A binder at this site on mitochondrial thioredoxin-dependent peroxide reductase faced a mixed chemical problem: exposed aromatic and aliphatic side chains lay among loops whose polar groups would need hydrogen-bond partners if buried. The structures were predicted and the binding outcomes estimated from computed interface scores; nothing was measured.

Target sequence: MAAAAGRLLWSSVARHASAISRSISASTVLRPVASRRTCLTDILWSASAQGKSAFSTSSSFHTPAVTQHAPYFKGTAVVNGEFKELSLDDFKGKYLVLFFYPLDFTFVCPTEIVAFSDKANEFHDVNCEVVAVSVDSHFSHLAWINTPRKNGGLGHMNITLLSDITKQISRDYGVLLESAGIALRGLFIIDPNGVVKHLSVNDLPVGRSVEETLRLVKAFQFVETHGEVCPANWTPESPTIKPSPTASKEYFEKVHQ

Starting minibinder, with 63 residues in three helices: GEEEERYLERMEEFLELLAEVLAKLGASEEEIEATVRRIAEHGPTEENIEALIEALREMARNL

Co-folded model of the target and the binder:
Amino acid sequence: MAAAAGRLLWSSVARHASAISRSISASTVLRPVASRRTCLTDILWSASAQGKSAFSTSSSFHTPAVTQHAPYFKGTAVVNGEFKELSLDDFKGKYLVLFFYPLDFTFVCPTEIVAFSDKANEFHDVNCEVVAVSVDSHFSHLAWINTPRKNGGLGHMNITLLSDITKQISRDYGVLLESAGIALRGLFIIDPNGVVKHLSVNDLPVGRSVEETLRLVKAFQFVETHGEVCPANWTPESPTIKPSPTASKEYFEKVHQ
Amino acid sequence: GEEEERYLERMEEFLELLAEVLAKLGASEEEIEATVRRIAEHGPTEENIEALIEALREMARNL
Repeated sequence: MAAAAGRLLWSSVARHASAISRSISASTVLRPVASRRTCLTDILWSASAQGKSAFSTSSSFHTPAVTQHAPYFKGTAVVNGEFKELSLDDFKGKYLVLFFYPLDFTFVCPTEIVAFSDKANEFHDVNCEVVAVSVDSHFSHLAWINTPRKNGGLGHMNITLLSDITKQISRDYGVLLESAGIALRGLFIIDPNGVVKHLSVNDLPVGRSVEETLRLVKAFQFVETHGEVCPANWTPESPTIKPSPTASKEYFEKVHQ
Repeated sequence: GEEEERYLERMEEFLELLAEVLAKLGASEEEIEATVRRIAEHGPTEENIEALIEALREMARNL
């Protein structure tokens, strides 16, 4: 019963999806940069709905900021090929790198996600978890993970993919591009108490540095343990600054020799 | 031109296979439609699409 119903459903949906794809691709994909026809259609449609438009309140009133508690999140994630419910509370006592990407099955996203996954053991070694978020469903995430890297997929993942199908997480984190309904490339480093230590947001075409992310996690942990300040371009082997006038002189004498 | 029409045919096949895979994994019709629409607007490049089609065919067969 369920298997037969599933086959009938996907056949119907596949034909409907094909019709939508032809309509959208003919107007959008072939002329992405200079197409004014798509914009005019969107403008006309927006004008007809203008009387019921409301301002988005999520980014204006609840924009995350360094020193503040990160917005709560909850959703279905893919963890080691299985669906699991996750929330911010599951990361208490650990550092969390929560990063957003626009969409599954795109050319820029897999390089960035794969790079974080390939470094997952280094994050785990410093008690840090890494979670990637997009507005795609957890089914799409699993399909992309099951797609080999040679085919443009993610392949096996050592990091978690969290679904934001309702877009509420992306909205609460201030990274939802409302016009397109996809997330900007936001990255948040959240400490074991749920406090935001770092955030960055890139425009869609440019991925983030895994090495810089790991460096920042280690730097915040070093400060917490030693009470010393990490100077510009700090690495774990670099000297640090004691936060007092007398003690800091040692650092400045050492680096300005 | 002829290359653009071929790309659209490839995109159509990619999206049909993706929809089939998502349905077999348990996605609702509404979730599949939303996914297909977003990917059609922002999806794979010409270089990647044939490799993605190949992988999705295999996945659909095995599900």

Each design was made from and compared with the reference, the best design so far, initially the starting sequence.

## Design 1: G26E+A51E

G26E+A51E was far inferior by the score. Binder Gly26 had grazed target Phe139 from a loop, while Ala51 in helix 3 had packed against target Asn151 and made a backbone hydrogen bond to it. Larger, charged side chains may have fitted poorly, but no reliable pose emerged to show how.

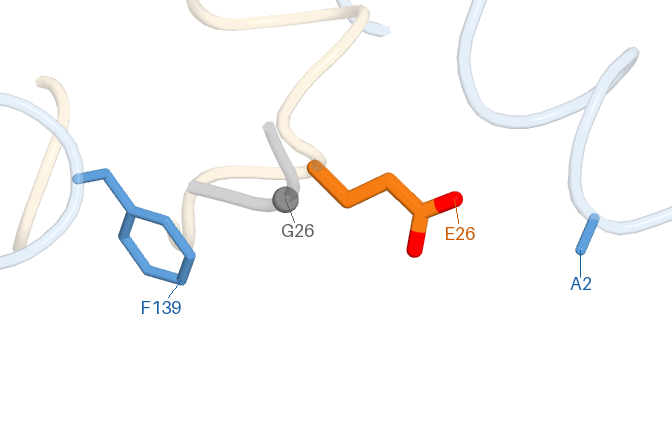
G26E overlaid on the reference pose near target Ala2 and Phe139, with the old residue gray, the new orange and the target blue. These views use one predicted model apiece and draw its polar contacts as dashes; only those that persist from model to model count as bonds in the text.

## Design 2: E16D+A55R

E16D+A55R scored as far inferior. Binder Glu16 had hydrogen-bonded to target Ser18, and Ala55 in helix 3 had rested against target Asn151. Arginine may have crowded that loop, although the complex was too uncertain to separate the two mutations.

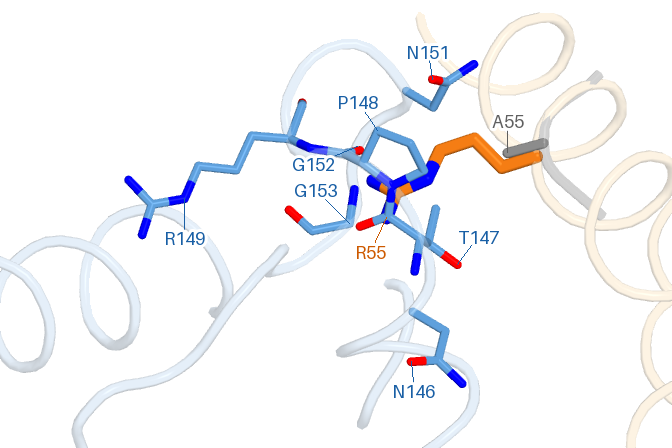
A55R overlaid on the reference pose near target Thr147, Arg149 and Asn151.

## Design 3: E16V+R37F

E16V+R37F left the score about unchanged and was not kept. In a shifted pose, binder Val16 gave up the hydrogen bond to target Ser18 and only brushed Val13 and His16. Binder position 37 traded target Ile20 for Trp10, an aromatic pairing that brought no net gain.

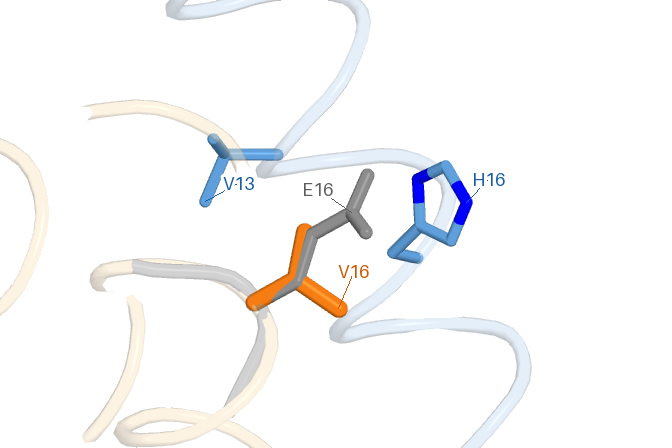
E16V near target Val13 and His16, with the old binder overlaid on the new pose.

## Design 4: A19D+R38S

With A19D+R38S, the design was far inferior by the score. Binder Asp19 lost alanine's faint contacts. In helix 2, Ser38 retained target Leu103 but lost Val135, and as the pose moved, binder Leu52 left target Phe105. Lost packing may have outweighed any relief from removing arginine's charge beside target Lys167.

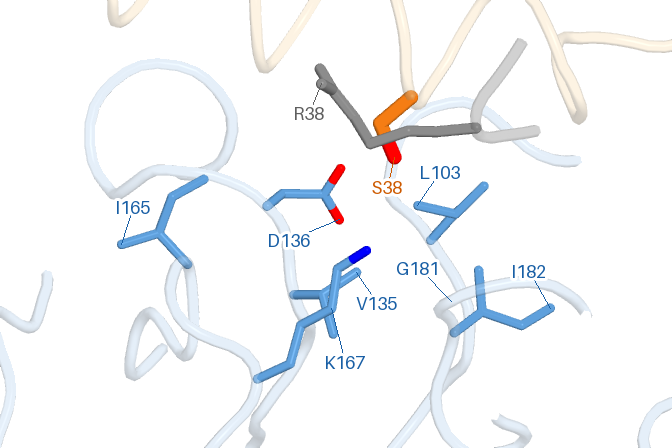
R38S near target Leu103, Val135, Asp136 and Lys167.

## Design 5: P44A+L52Y

P44A+L52Y was superior by the score and became the reference. In helix 3, binder Tyr52 preserved leucine's packing against target Phe105 and Gly152 and added Thr147. It also hydrogen-bonded to target Trp144 and the backbones of Thr106 and Gly152. Tyrosine plausibly suited this spot because its ring covered nonpolar surface while its hydroxyl reached polar partners.

Binder Ala44, like the proline before it, made only glancing contact, but the pose shifted and binder His42 gained packing and a hydrogen bond at the backbone of target Ala180. Neither mutation was tested alone.

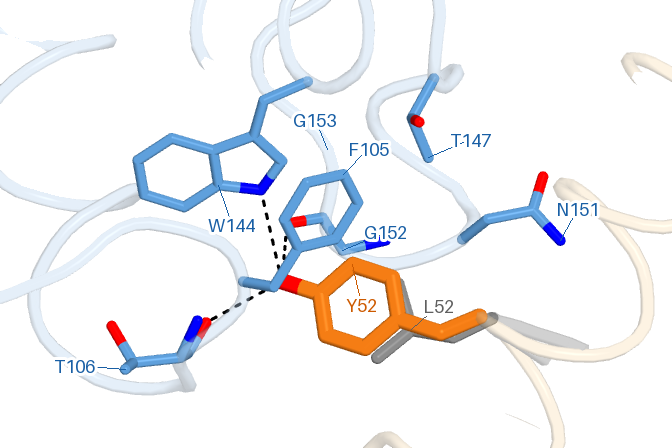
L52Y among target Phe105, Thr106, Trp144, Thr147 and Gly152.

## Design 6: L25Y+I39E

L25Y+I39E proved far inferior to the new reference by the score. Binder Tyr25 still lay against target Ala143, but Glu39 lost isoleucine's packing with target Leu103 and Phe105. The pose moved, shedding contacts with target Ser140, Ala180 and Ile182. A carboxylate was probably a poor match for that hydrophobic patch, though tyrosine's bulk could also have mattered.

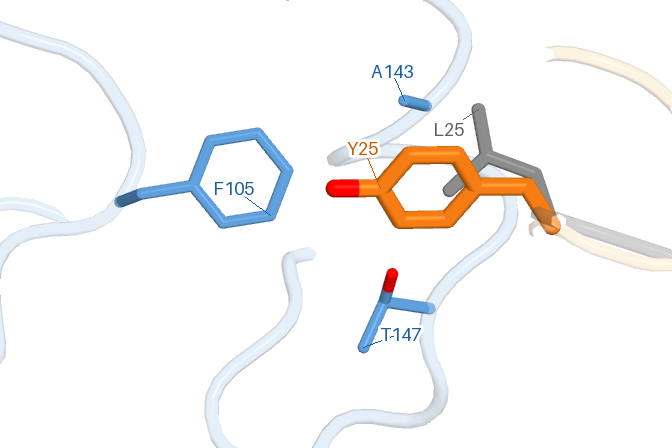
L25Y near target Phe105, Ala143 and Thr147, with the old binder overlaid on the new pose.

## Design 7: L25V+E41R

L25V+E41R gave a far inferior score. Binder Leu25, at the end of helix 1, had contacted target Ala143, whereas Glu41 had no stable partner. Valine is shorter and less favorable in helices, a possible explanation, but the binder could not be placed reliably.

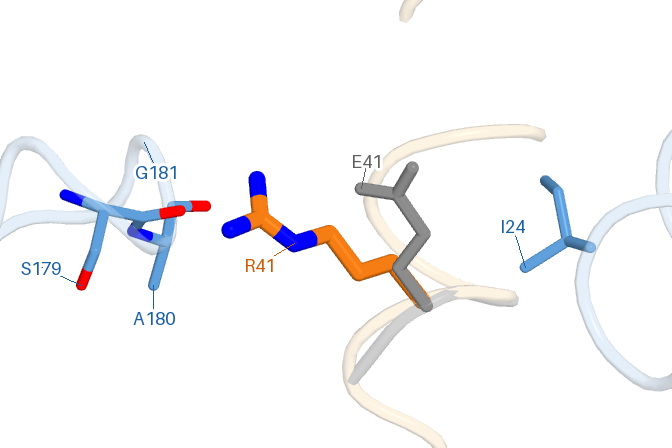
E41R overlaid on the reference pose near target Ile24, Ser179 and Ala180.

## Design 8: T45P+N48R

T45P+N48R scored as superior, and both mutations were carried forward. Binder Asn48 in helix 3 had leaned on target Phe107; Arg48 instead hydrogen-bonded to the backbones of target Thr106 and Val108. Its reach and multiple donors seemed suited to exposed carbonyls.

Binder Pro45 only skimmed target Phe107 but may have stiffened its own loop. In the shifted pose, binder Gly43 formed a backbone-to-backbone hydrogen bond with target Phe107, and binder His42 and Ile39 gained packing against target Phe107 and Thr106, respectively. These joint gains apparently outweighed the losses, including the hydrogen bond to target Ala180.

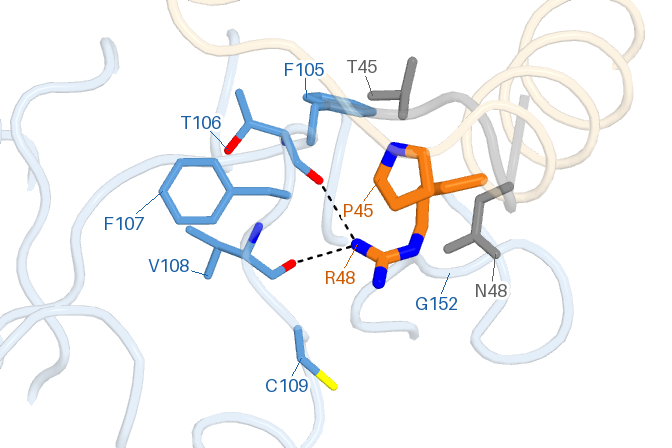
T45P+N48R beside target Thr106, Phe107 and Val108.

## Design 9: E4L+E41R

E4L+E41R was about level with the reference by the score and was set aside. Neither binder glutamate had been much engaged. After a pose shift, Leu4 grazed target Ser25 and Arg41 hydrogen-bonded to the backbone of target Ser179, perhaps gaining little over bonding to water.

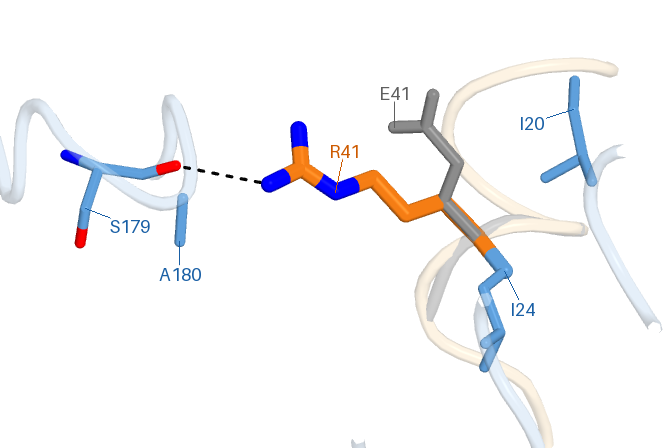
E41R near target Ser179 and Ala180, with the old binder overlaid on the new pose.

## Design 10: H42Y+M59Q

For H42Y+M59Q, the score hardly moved, so the reference stood. Binder Tyr42 kept histidine's contacts with target Leu103, Phe107 and Ile182, adding Thr106 and a hydrogen bond to the Ala180 backbone. Binder Gln59 exchanged some of methionine's packing for hydrogen bonds to target Thr147 and the backbones of Ala143 and Asn146. The cost of desolvating polar groups, or binder Leu25 slipping off target Leu142, may have offset these additions.

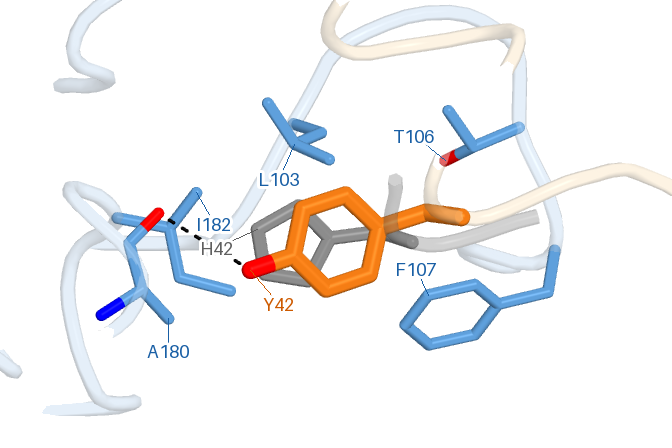
H42Y among target Leu103, Thr106, Phe107, Ala180 and Ile182.

## Design 11: L8M+F14M

L8M+F14M was inferior by the score. In helix 1, binder Met8 found a new contact with target Ala5, but Met14 lost phenylalanine's packing against target Phe105. Binder Met59 also left target Thr147. A flexible chain was probably a poor substitute for an aromatic ring at position 14.

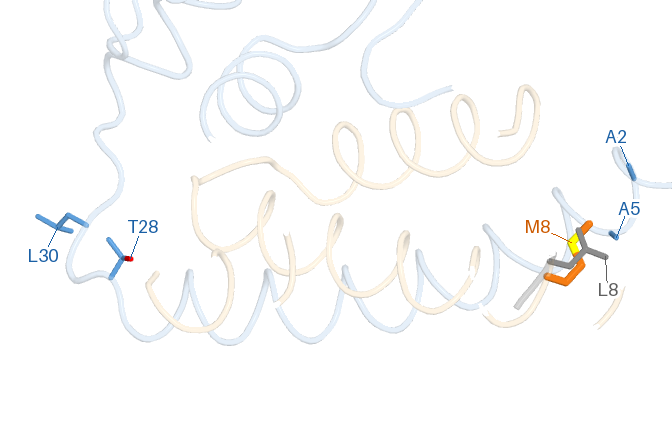
L8M near target Ala2, Ala5, Thr28 and Leu30.

## Design 12: L25I+I39V

L25I+I39V came out far inferior by the score. Binder Leu25 had covered target Leu142 and Ala143, and binder Ile39 had met target Phe105 and Thr106. Both replacements stayed hydrophobic, suggesting that branching or length mattered, but there was no trustworthy pose to confirm this.

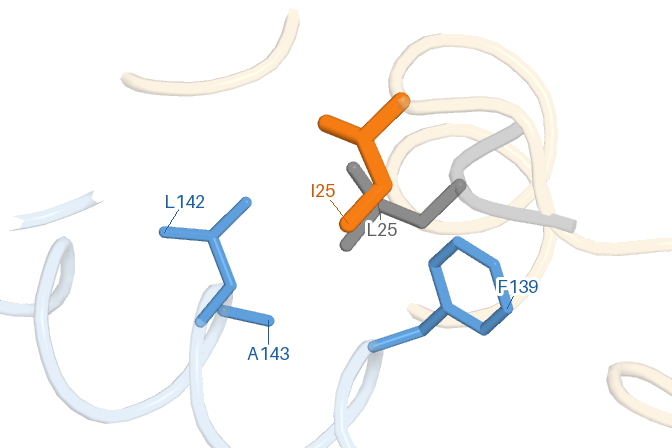
L25I beside target Phe139, Leu142 and Ala143.

## Design 13: E4D+R37W

E4D+R37W yielded an inferior score. Binder Asp4 merely brushed target Met1, while Trp37 packed against target Trp10 where arginine had made little contact. The accompanying shift broke the hydrogen bonds from binder Gly43 to target Phe107 and from binder Arg48 to target Thr106, plausibly costing more than the new packing supplied.

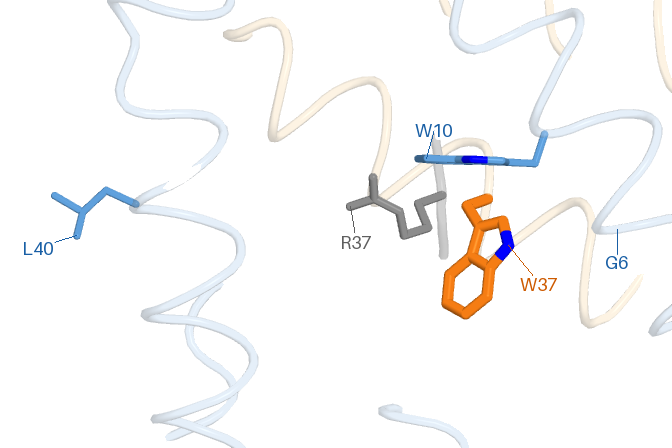
R37W near target Gly6, Trp10 and Leu40.

## Design 14: E12I+Y52G

The E12I+Y52G design was far inferior by the score. Binder Gly52 lost tyrosine's packing and hydrogen bonds, retaining only a light touch on target Asn151. Binder His42 and Gly43 also lost their hold on target Phe107. New contacts from binder Ile12 to target Val13 and binder Arg48 to Phe107 did not compensate. This supported a central role for Tyr52, although glycine may also have loosened helix 3.

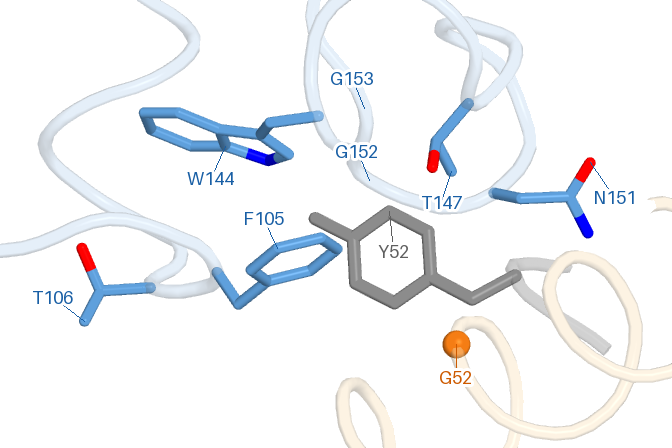
Y52G among target Phe105, Trp144, Asn151 and Gly152.

## Design 15: F14L+R38W

F14L+R38W ranked as far inferior by the score. In the reference, binder Phe14 met target Phe105, while binder Arg38 lay along target Leu103 and formed a salt bridge with Asp136. Removing the ring at one position and the charge at the other could have disrupted both interactions, but the modelled placement was unreliable.

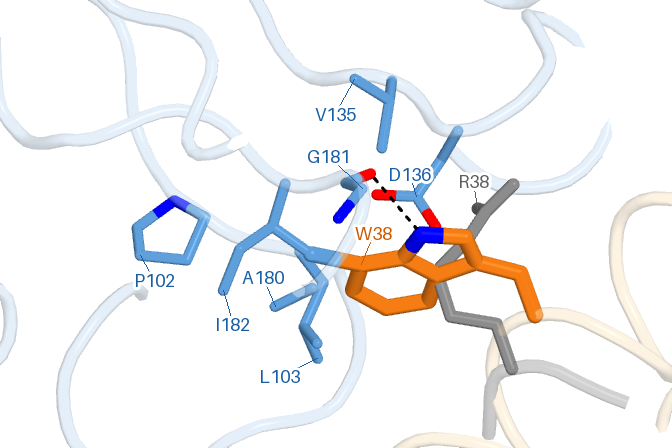
R38W near target Leu103, Val135, Asp136 and Ile182.

## Design 16: R38A+E54R

R38A+E54R made the design far inferior by the score. Binder Ala38 still touched target Leu103 but could not pair with Asp136, and binder Arg54 lost glutamate's hydrogen bond to target Asn151. The shifted pose also drew binder Leu25 off target Leu142. Either polar loss could have contributed.

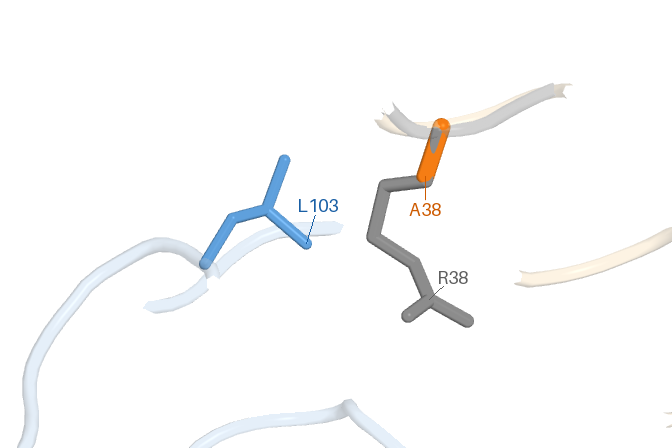
R38A beside target Leu103, with the old binder overlaid on the new pose.

## The final design and what the predictions favored

Design 8, carrying P44A+T45P+N48R+L52Y, was the overall best. It was far superior to the start by the score, and its interface was predicted with confidence.

Final sequence: GEEEERYLERMEEFLELLAEVLAKLGASEEEIEATVRRIAEHGAPEERIEAYIEALREMARNL

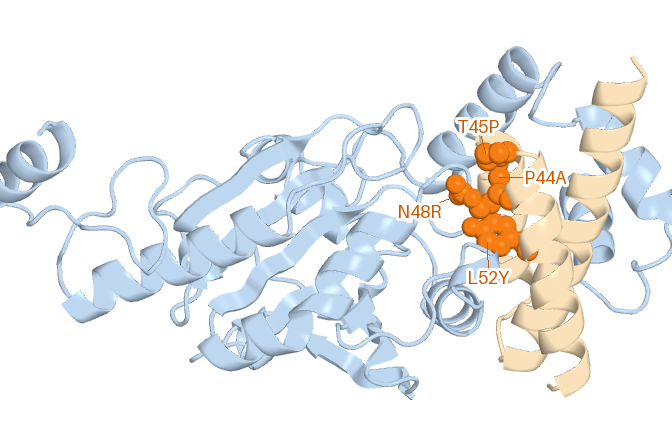
The final complex, with the target pale blue, the binder pale orange and the P44A+T45P+N48R+L52Y side chains as orange spheres.

The predictions favored a binder that surrounded target Phe105 with hydrophobic side chains: Phe14, Leu18, Ile39 and Tyr52, whose hydroxyl also reached target Trp144 and nearby backbone. They favored hydrogen bonds to the target backbone from Thr106 to Val108, supplied by binder Arg48 and by Gly43 in a loop containing Ala44 and Pro45. Around this core, the preferred binder retained a long cation at 38 for target Asp136, leucine at 25, histidine or tyrosine at 42, and small residues at 51 and 55 alongside Glu54 against target Asn151.

Designs that shortened or charged position 39, replaced Phe14, Leu25 or Arg38, stripped position 52 of its side chain, or put large charged residues at 51 or 55 were disfavored, although paired mutations left each individual attribution an inference. Extra contacts with the target's N-terminal segment brought no net predicted benefit.